# Reshaping a minibinder against a universal stress protein

The starting design is a 74-residue minibinder that lays its first strand alongside a strand near the C-terminus of its target, a universal stress protein from Mesoaciditoga lauensis.

Target sequence: MYRKVLIAVDGSEISKTVFDRGMELAEKEGSQASVIAVVDTTSMYNFPAANEMSPTFLSAQAEISKQQENTLKAFIADLKKRLDYGFEERIKYGIPHREIISYAKEWDANLLVVGSYGKGGWISEFLFGTTSDKLLRLAKCDVLVVKCKGESE

Starting binder: MKKEEIHFIVGKDKPIIVDGKKAYVLPMYVLIDGKLEKINLNDPKIYEKYKDEIESMIKKLKKIEPDRQILLSN

A model of the two together, with the target as the first chain:
Amino acid sequence: MYRKVLIAVDGSEISKTVFDRGMELAEKEGSQASVIAVVDTTSMYNFPAANEMSPTFLSAQAEISKQQENTLKAFIADLKKRLDYGFEERIKYGIPHREIISYAKEWDANLLVVGSYGKGGWISEFLFGTTSDKLLRLAKCDVLVVKCKGESE
Amino acid sequence: MKKEEIHFIVGKDKPIIVDGKKAYVLPMYVLIDGKLEKINLNDPKIYEKYKDEIESMIKKLKKIEPDRQILLSN
């Protein structure tokens, strides 16, 4: 049914569950799978002070973003160990929901896989709170919402 | 036995039009050993089994787009 499955992860423990459920679907359906993670640069767009655009500030911001990218790459490398079924890796810089929606359109995804967290569970920095709500509203393709629980039952 | 995980696919690719407006469609799935199985949300036994999950998702969708109707797939 779903030919091209796009899975959004953010490096959190919760997004391992999102990855697992999305990849299990992709394997059973024989789908092409892609995993997208976004280095969130939203703070740069919301930072108004003129002297914070100095070369020193921009260099520091680039280093922080590079460290975040390296963290996301390591996270995805660990994801590759969880299953034998292959996927493409995509790391974007920008506003998470915008980059994910843009890539879903560019790649012609049939299904976008996102998470939501349960009561008393994990606090997602970007993909599961406001970002998840925006993805549900803005996506043009079907959306699989993976119910994630962080507490002991 | 272990509780089956329920994960919702929200239908958006081919929207259903109700009274000139797009509706959310909830094709319901139960994940068993990595398989998505479609379930009938109009079956009272299934609805009661997953009532909390279904109503939580409906509430979330109404928060996101209050004016959009929500249809339960059968």

Backbone hydrogen bonds join binder Phe8 and Val10 to target Val145 and Val143. Beside this pairing, the binder's helix brings Lys60 and Ile64 against the target helix bearing Asp133, Leu136 and Arg137, while binder Glu5, His7 and Leu31 meet target Arg21 on another helix. All structures and binding effects here are computed predictions, not experimental findings.

## Step 1: Ile6→Gly and Val10→Gln

Both changes fall in the binder's first strand, where Ile6 grazes target Lys147 and Val10 rests against target Leu136. Together they likely make a much looser binder than the starting design, which is kept.

The variant cannot be placed reliably on the target. Glycine may make the strand too flexible, and glutamine would put a polar group against a leucine.

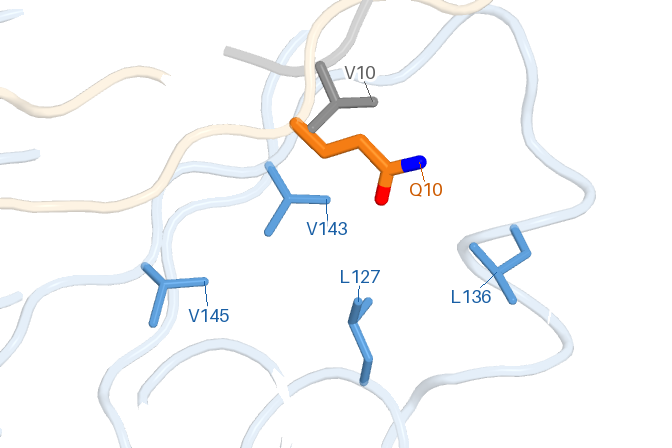
Binder Val10→Gln, with the old side chain gray, the new one orange, and target residues including Leu136 and Val143 blue. Dashes in these pictures mark polar contacts in a single prediction; the description keeps to bonds found in a majority of the models.

## Step 2: Leu31→Lys and Ile64→Met

Leu31, in the binder's fourth strand, lies against target Arg21, and helical Ile64 touches target Asp133, Leu136 and Arg137. Predicted affinity increases, and this variant becomes the working design.

Lys31 forms a salt bridge with target Glu24, despite sitting near the positive Arg21. Met64 keeps the Leu136 and Arg137 contacts, and binder Ile6 gains a backbone hydrogen bond to target Lys147. The charge pair, the flexible methionine or both could be responsible.

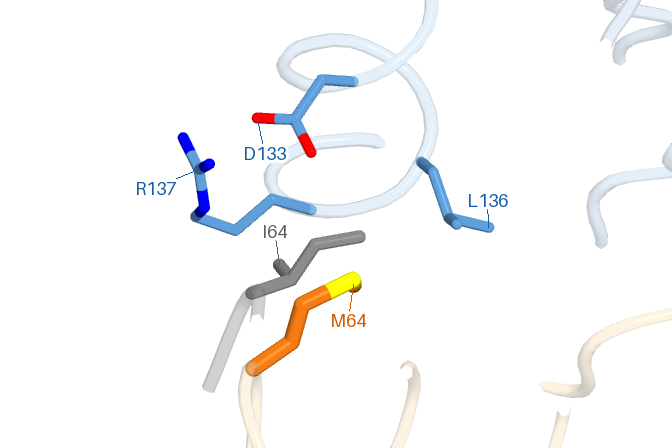
Binder Ile64→Met beside target Asp133, Leu136 and Arg137.

## Step 3: Pro27→Lys and Lys60→Tyr

Binder Pro27, in a loop, has no lasting partner; Lys60 pairs with target Asp133 and leans on target Phe128 and Leu136. Carrying both changes, the binder is predicted to bind about like the working design, and neither is retained.

Lys27 makes a hydrogen bond to target Tyr2 and a salt bridge to target Asp142. Tyr60 keeps the hydrophobic contacts and hydrogen-bonds to Asp133. Losses elsewhere, including binder Ile6's backbone bond, may offset any gain.

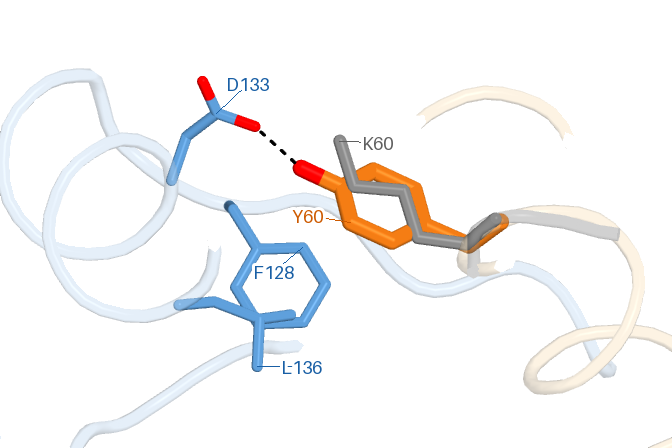
Binder Lys60→Tyr with target Phe128, Asp133 and Leu136.

## Step 4: Lys12→Asn and Lys31→Leu

From a binder loop, Lys12 hydrogen-bonds to the backbone of target Leu136, Arg137 and Ala139, while Lys31 pairs with target Glu24. These changes likely loosen binding greatly and are dropped.

Asn12 still reaches Leu136 but not Arg137 or Ala139, and Leu31 gives up the salt bridge. A long, positive lysine probably suits the exposed carbonyls at the end of the target helix, though the two losses cannot be separated.

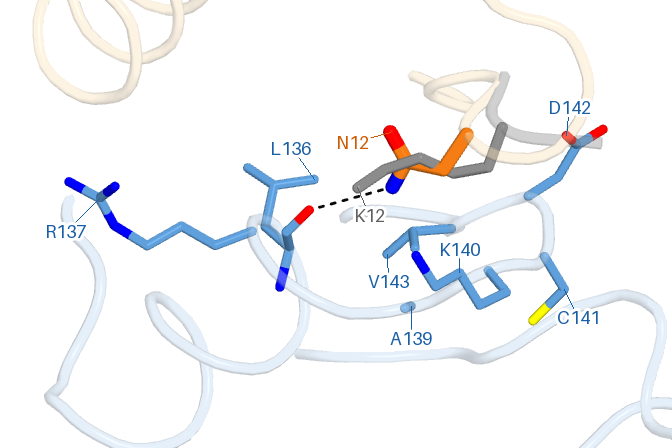
Binder Lys12→Asn near target Leu136, Arg137, Ala139 and Asp142.

## Step 5: Asp52→Leu and Met64→Phe

On the binder's helix, Asp52 makes no consistent contact and Met64 covers target Leu136 and Arg137. Modelled affinity decreases, so the working design stands.

Leu52 touches target Ser124 and Phe64 adds target Asp133, but binder Lys12 loses packing against target Cys141 and Asp142. A rigid ring may fit less well than methionine, or leucine may be a poor trade for aspartate.

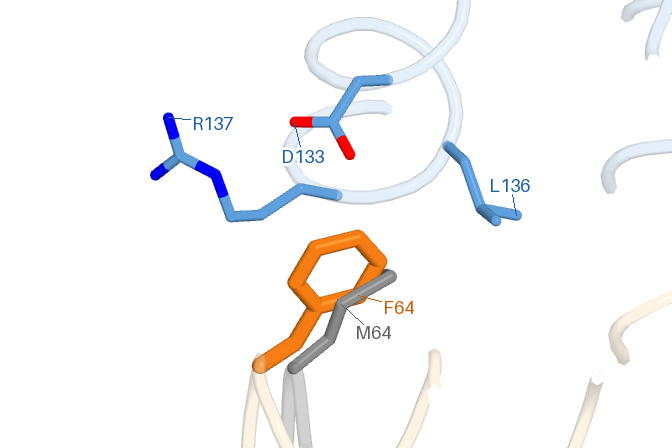
Binder Met64→Phe beside target Asp133, Leu136 and Arg137.

## Step 6: Phe8→Met and Lys12→Ser

Binder Phe8 contacts target Phe126 and pairs with the backbone of target Val145; Lys12 caps the target helix. With both replaced, the binder is expected to bind far worse, and the pair is discarded.

No dependable bound arrangement emerges. Serine is probably too short to stand in for lysine, and methionine removes an aromatic contact.

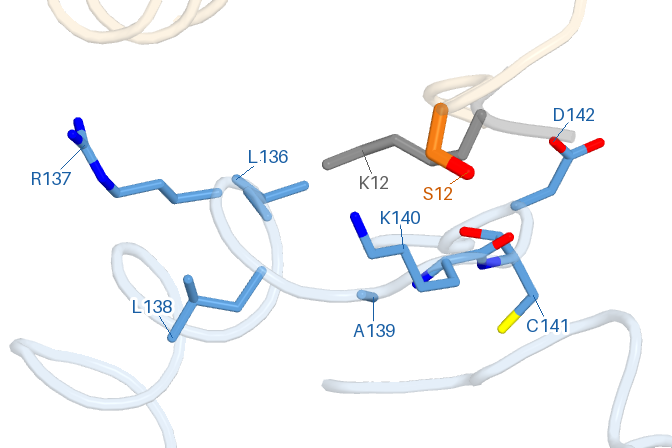
Binder Lys12→Ser by the target stretch from Leu136 to Asp142.

## Step 7: Glu5→Asp and Lys60→Asn

Binder Glu5 and Lys60 form salt bridges with target Arg21 and Asp133, respectively. Shortening both likely gives a far looser binder, and the working design is unchanged.

The binder's position becomes uncertain. Aspartate keeps its charge with less reach, while asparagine lacks both lysine's charge and the long aliphatic stem that presumably suits target Phe128 and Leu136.

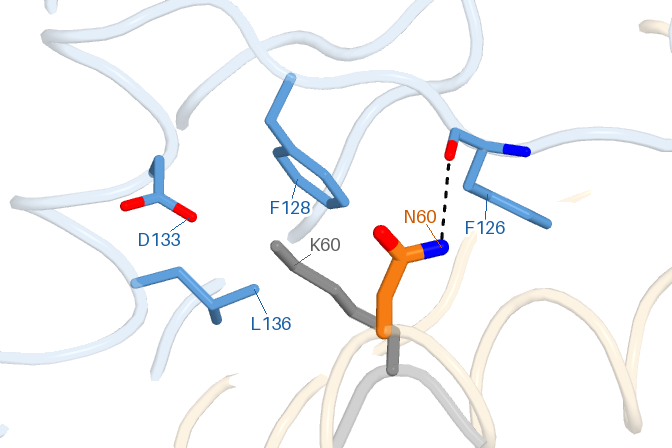
Binder Lys60→Asn with target Phe126, Phe128, Asp133 and Leu136.

## Step 8: Val18→Glu and Ile32→Lys

Val18 and Ile32, in the binder's second and fourth strands, make no persistent contact with the target. Computed affinity increases, and both changes join the working design.

Neither new side chain engages the target either. Elsewhere, binder Met1 meets target Glu153, and binder Lys3 and His7 hydrogen-bond to target Thr17 and Arg21. That arginine loses its salt bridge to binder Glu5 but also its close approach to the like-charged binder Lys31. The effect looks indirect, and the contacts do not settle its cause.

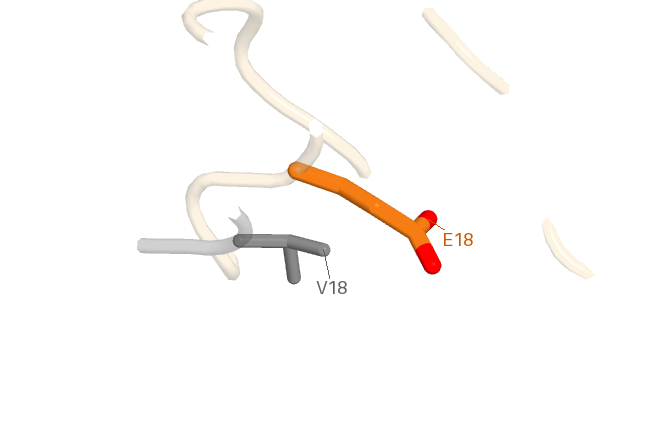
Binder Val18→Glu, with no target residue near enough to draw.

## Step 9: Ile6→Glu and Glu53→Gln

Binder Ile6 pairs through its backbone with target Lys147, and helical Glu53 forms a salt bridge with target Lys149. Carrying these changes, the binder is predicted to bind much worse, so neither is kept.

The complex is too uncertain to read. Glutamine cannot preserve the charge pair, and glutamate favors a strand less than isoleucine does; either could matter.

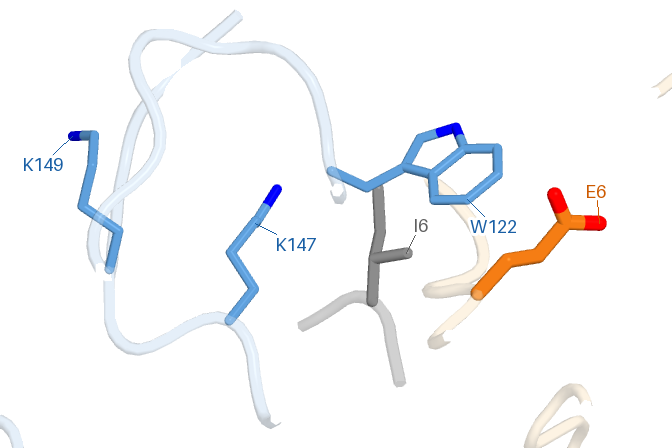
Binder Ile6→Glu near target Trp122, Lys147 and Lys149.

## Step 10: Gly11→Tyr and Met64→Glu

Gly11, in a binder loop, brushes target Asp142, and Met64 now lies across target Asp133, Leu136 and Arg137. The pair likely makes the binder much looser and is set aside.

Tyr11 only skims target Tyr2 and Asp142. Glu64 gains a salt bridge to Arg137 but leaves Leu136 and Asp133. That bridge may not repay the lost hydrophobic contact, or the loop may need glycine's freedom.

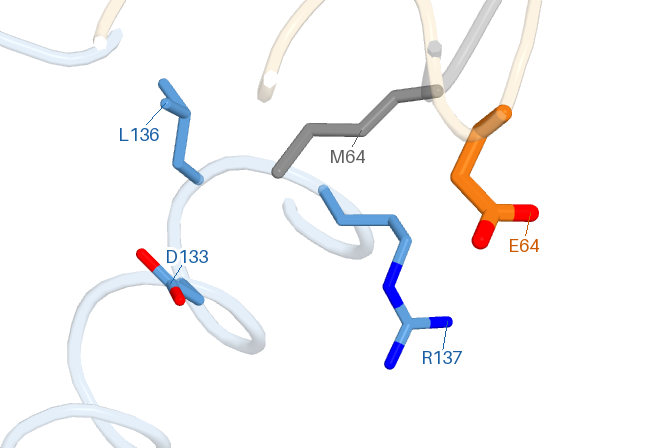
Binder Met64→Glu beside target Asp133, Leu136 and Arg137.

## Step 11: Asp52→Lys and Met57→Phe

In the binder's helix, Asp52 has no regular partner and Met57 sits against target Val145. Predicted affinity decreases, and the working design stays.

Lys52 finds no partner, while Phe57 keeps Val145 and adds target Phe126. However, the contacts gained in step 8 disappear and binder Lys31 again crowds target Arg21, suggesting an unfavorable shift in how the binder sits.

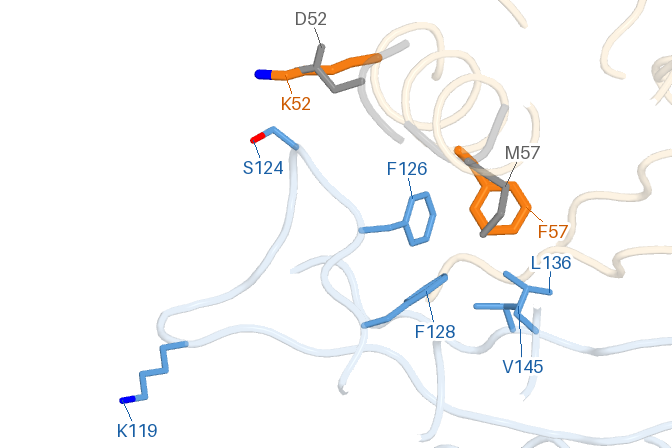
Binder Met57→Phe and Asp52→Lys with target Ser124, Phe126 and Val145.

## Step 12: Met64→Arg and Ser73→Val

Binder Met64 touches target Asp133, Leu136 and Arg137, whereas Ser73, near the binder's end, makes no stable contact. With both changes, the binder is expected to bind far worse, and they are dropped.

No trustworthy placement results. Repulsion between the new arginine and target Arg137 is plausible, although the valine cannot be cleared.

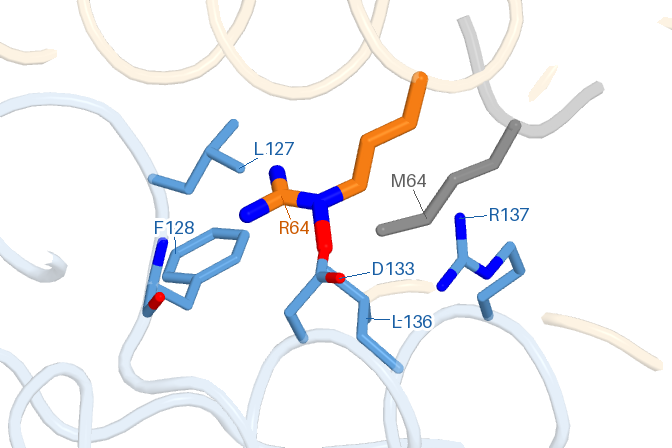
Binder Met64→Arg near target Asp133, Leu136 and Arg137.

## Step 13: Glu53→Gln and Leu61→Phe

Along the binder's helix, Glu53 pairs with target Lys149 and Leu61 touches target Leu136. Replacing them likely yields a far looser binder, so both residues stay.

Again the bound geometry is unresolved. Both variants with Gln53 fare badly, which casts suspicion on losing the salt bridge, but neither isolates it, and phenylalanine could also crowd Leu136.

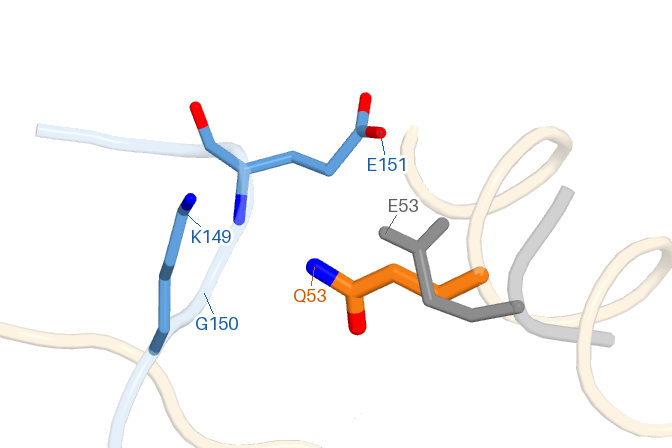
Binder Glu53→Gln beside target Lys149, Gly150 and Glu151.

## Step 14: Tyr29→Trp and Lys60→Tyr

Tyr29, in the binder's fourth strand, just reaches target Arg21, and Lys60 forms its salt bridge with target Asp133. Modelled affinity increases, and both changes are carried forward.

Trp29 remains marginal to the interface. Tyr60 hydrogen-bonds to Asp133 and lies against target Phe128 and Leu136, while binder Ile6 and Phe8 settle onto target Phe126. Tyrosine seems suited to this partly polar, partly hydrophobic patch, yet it brings no net gain in step 3, so its companion change or the surrounding design probably matters.

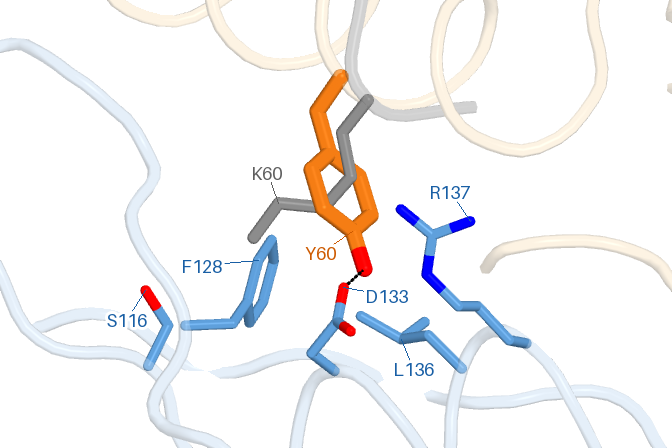
Binder Lys60→Tyr among target Phe128, Asp133, Leu136 and Arg137.

## Step 15: Ile9→Ala and Tyr60→Trp

Binder Ile9, in the first strand, nestles against target Tyr2 and Leu144; Tyr60 spans target Phe128, Asp133 and Leu136. Carrying both changes, the binder is predicted to bind much worse, and neither is adopted.

The variant has no well-defined seat on the target. Alanine probably leaves a hydrophobic gap, and tryptophan may be too bulky for the tyrosine's site.

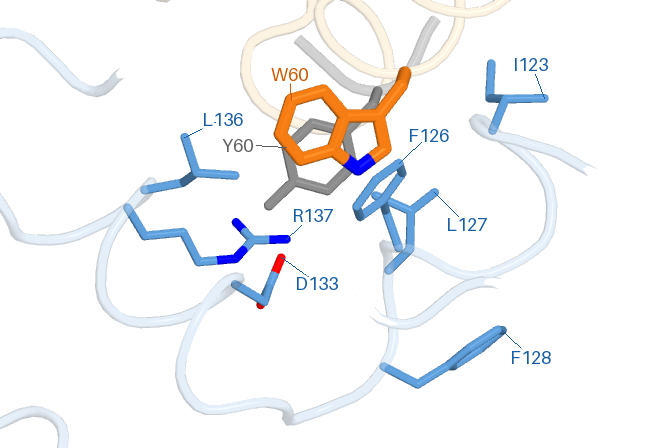
Binder Tyr60→Trp near target Phe126, Phe128, Asp133 and Leu136.

## Step 16: Phe8→Met and Tyr60→Phe

Binder Phe8 rests on target Phe126, and Tyr60 hydrogen-bonds to target Asp133. These changes likely make a looser binder than the working design, which is retained.

Met8 preserves the backbone pairing but loses Phe126. Phe60 touches target Asp133, Leu136 and Arg137, without the hydrogen bond or the contact with target Phe128. The missing ring at one site and the missing hydroxyl at the other could each contribute.

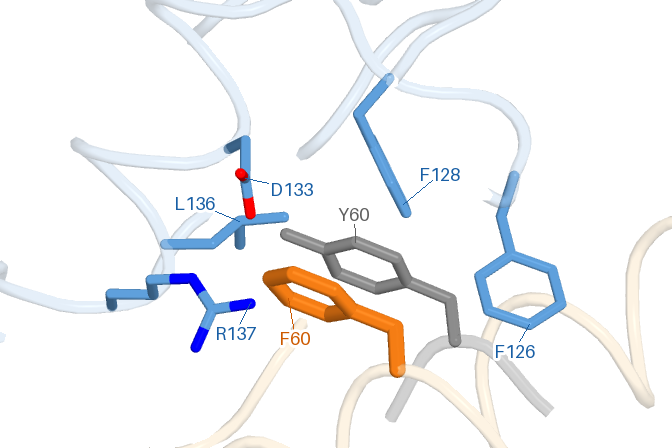
Binder Tyr60→Phe with target Phe128, Asp133, Leu136 and Arg137.

## The final design and what the target wants

The best design comes from step 14 and is predicted to bind far better than the start. It carries Val18→Glu, Tyr29→Trp, Leu31→Lys, Ile32→Lys, Lys60→Tyr and Ile64→Met.

Final binder: MKKEEIHFIVGKDKPIIEDGKKAYVLPMWVKKDGKLEKINLNDPKIYEKYKDEIESMIKYLKKMEPDRQILLSN

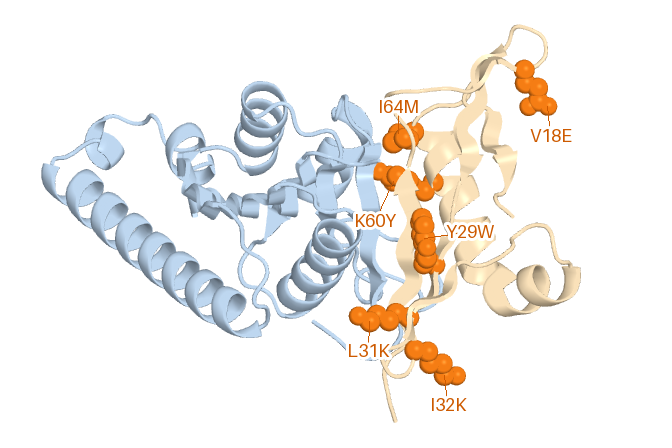
The final complex, with the target pale blue, the binder pale orange and side chains that differ from the start as orange spheres.

Because the changes come in pairs, preferences at single positions remain inferences. The predictions favor a binder strand that pairs with target Val143, Val145 and Lys147 and carries substantial hydrophobic side chains: Ile6 and Phe8 for target Phe126, Ile9 for target Tyr2 and Leu144, and Val10 for target Leu136. On the binder's helix, they favor tyrosine at 60, offering a ring to target Phe128 and a hydroxyl to target Asp133, and flexible, nonpolar methionines at 57 and 64. Around this core, binder Lys12 meets the end of the target helix, and binder Lys31 and Glu53 complement target Glu24 and Lys149.

The predictions disfavor designs that shrink the strand's hydrophobic residues or make them polar, shorten Lys12, neutralize Glu53, or put either charge at binder position 64. Designs with phenylalanine at binder position 57, 61 or 64 also fare worse, even where the ring adds contacts.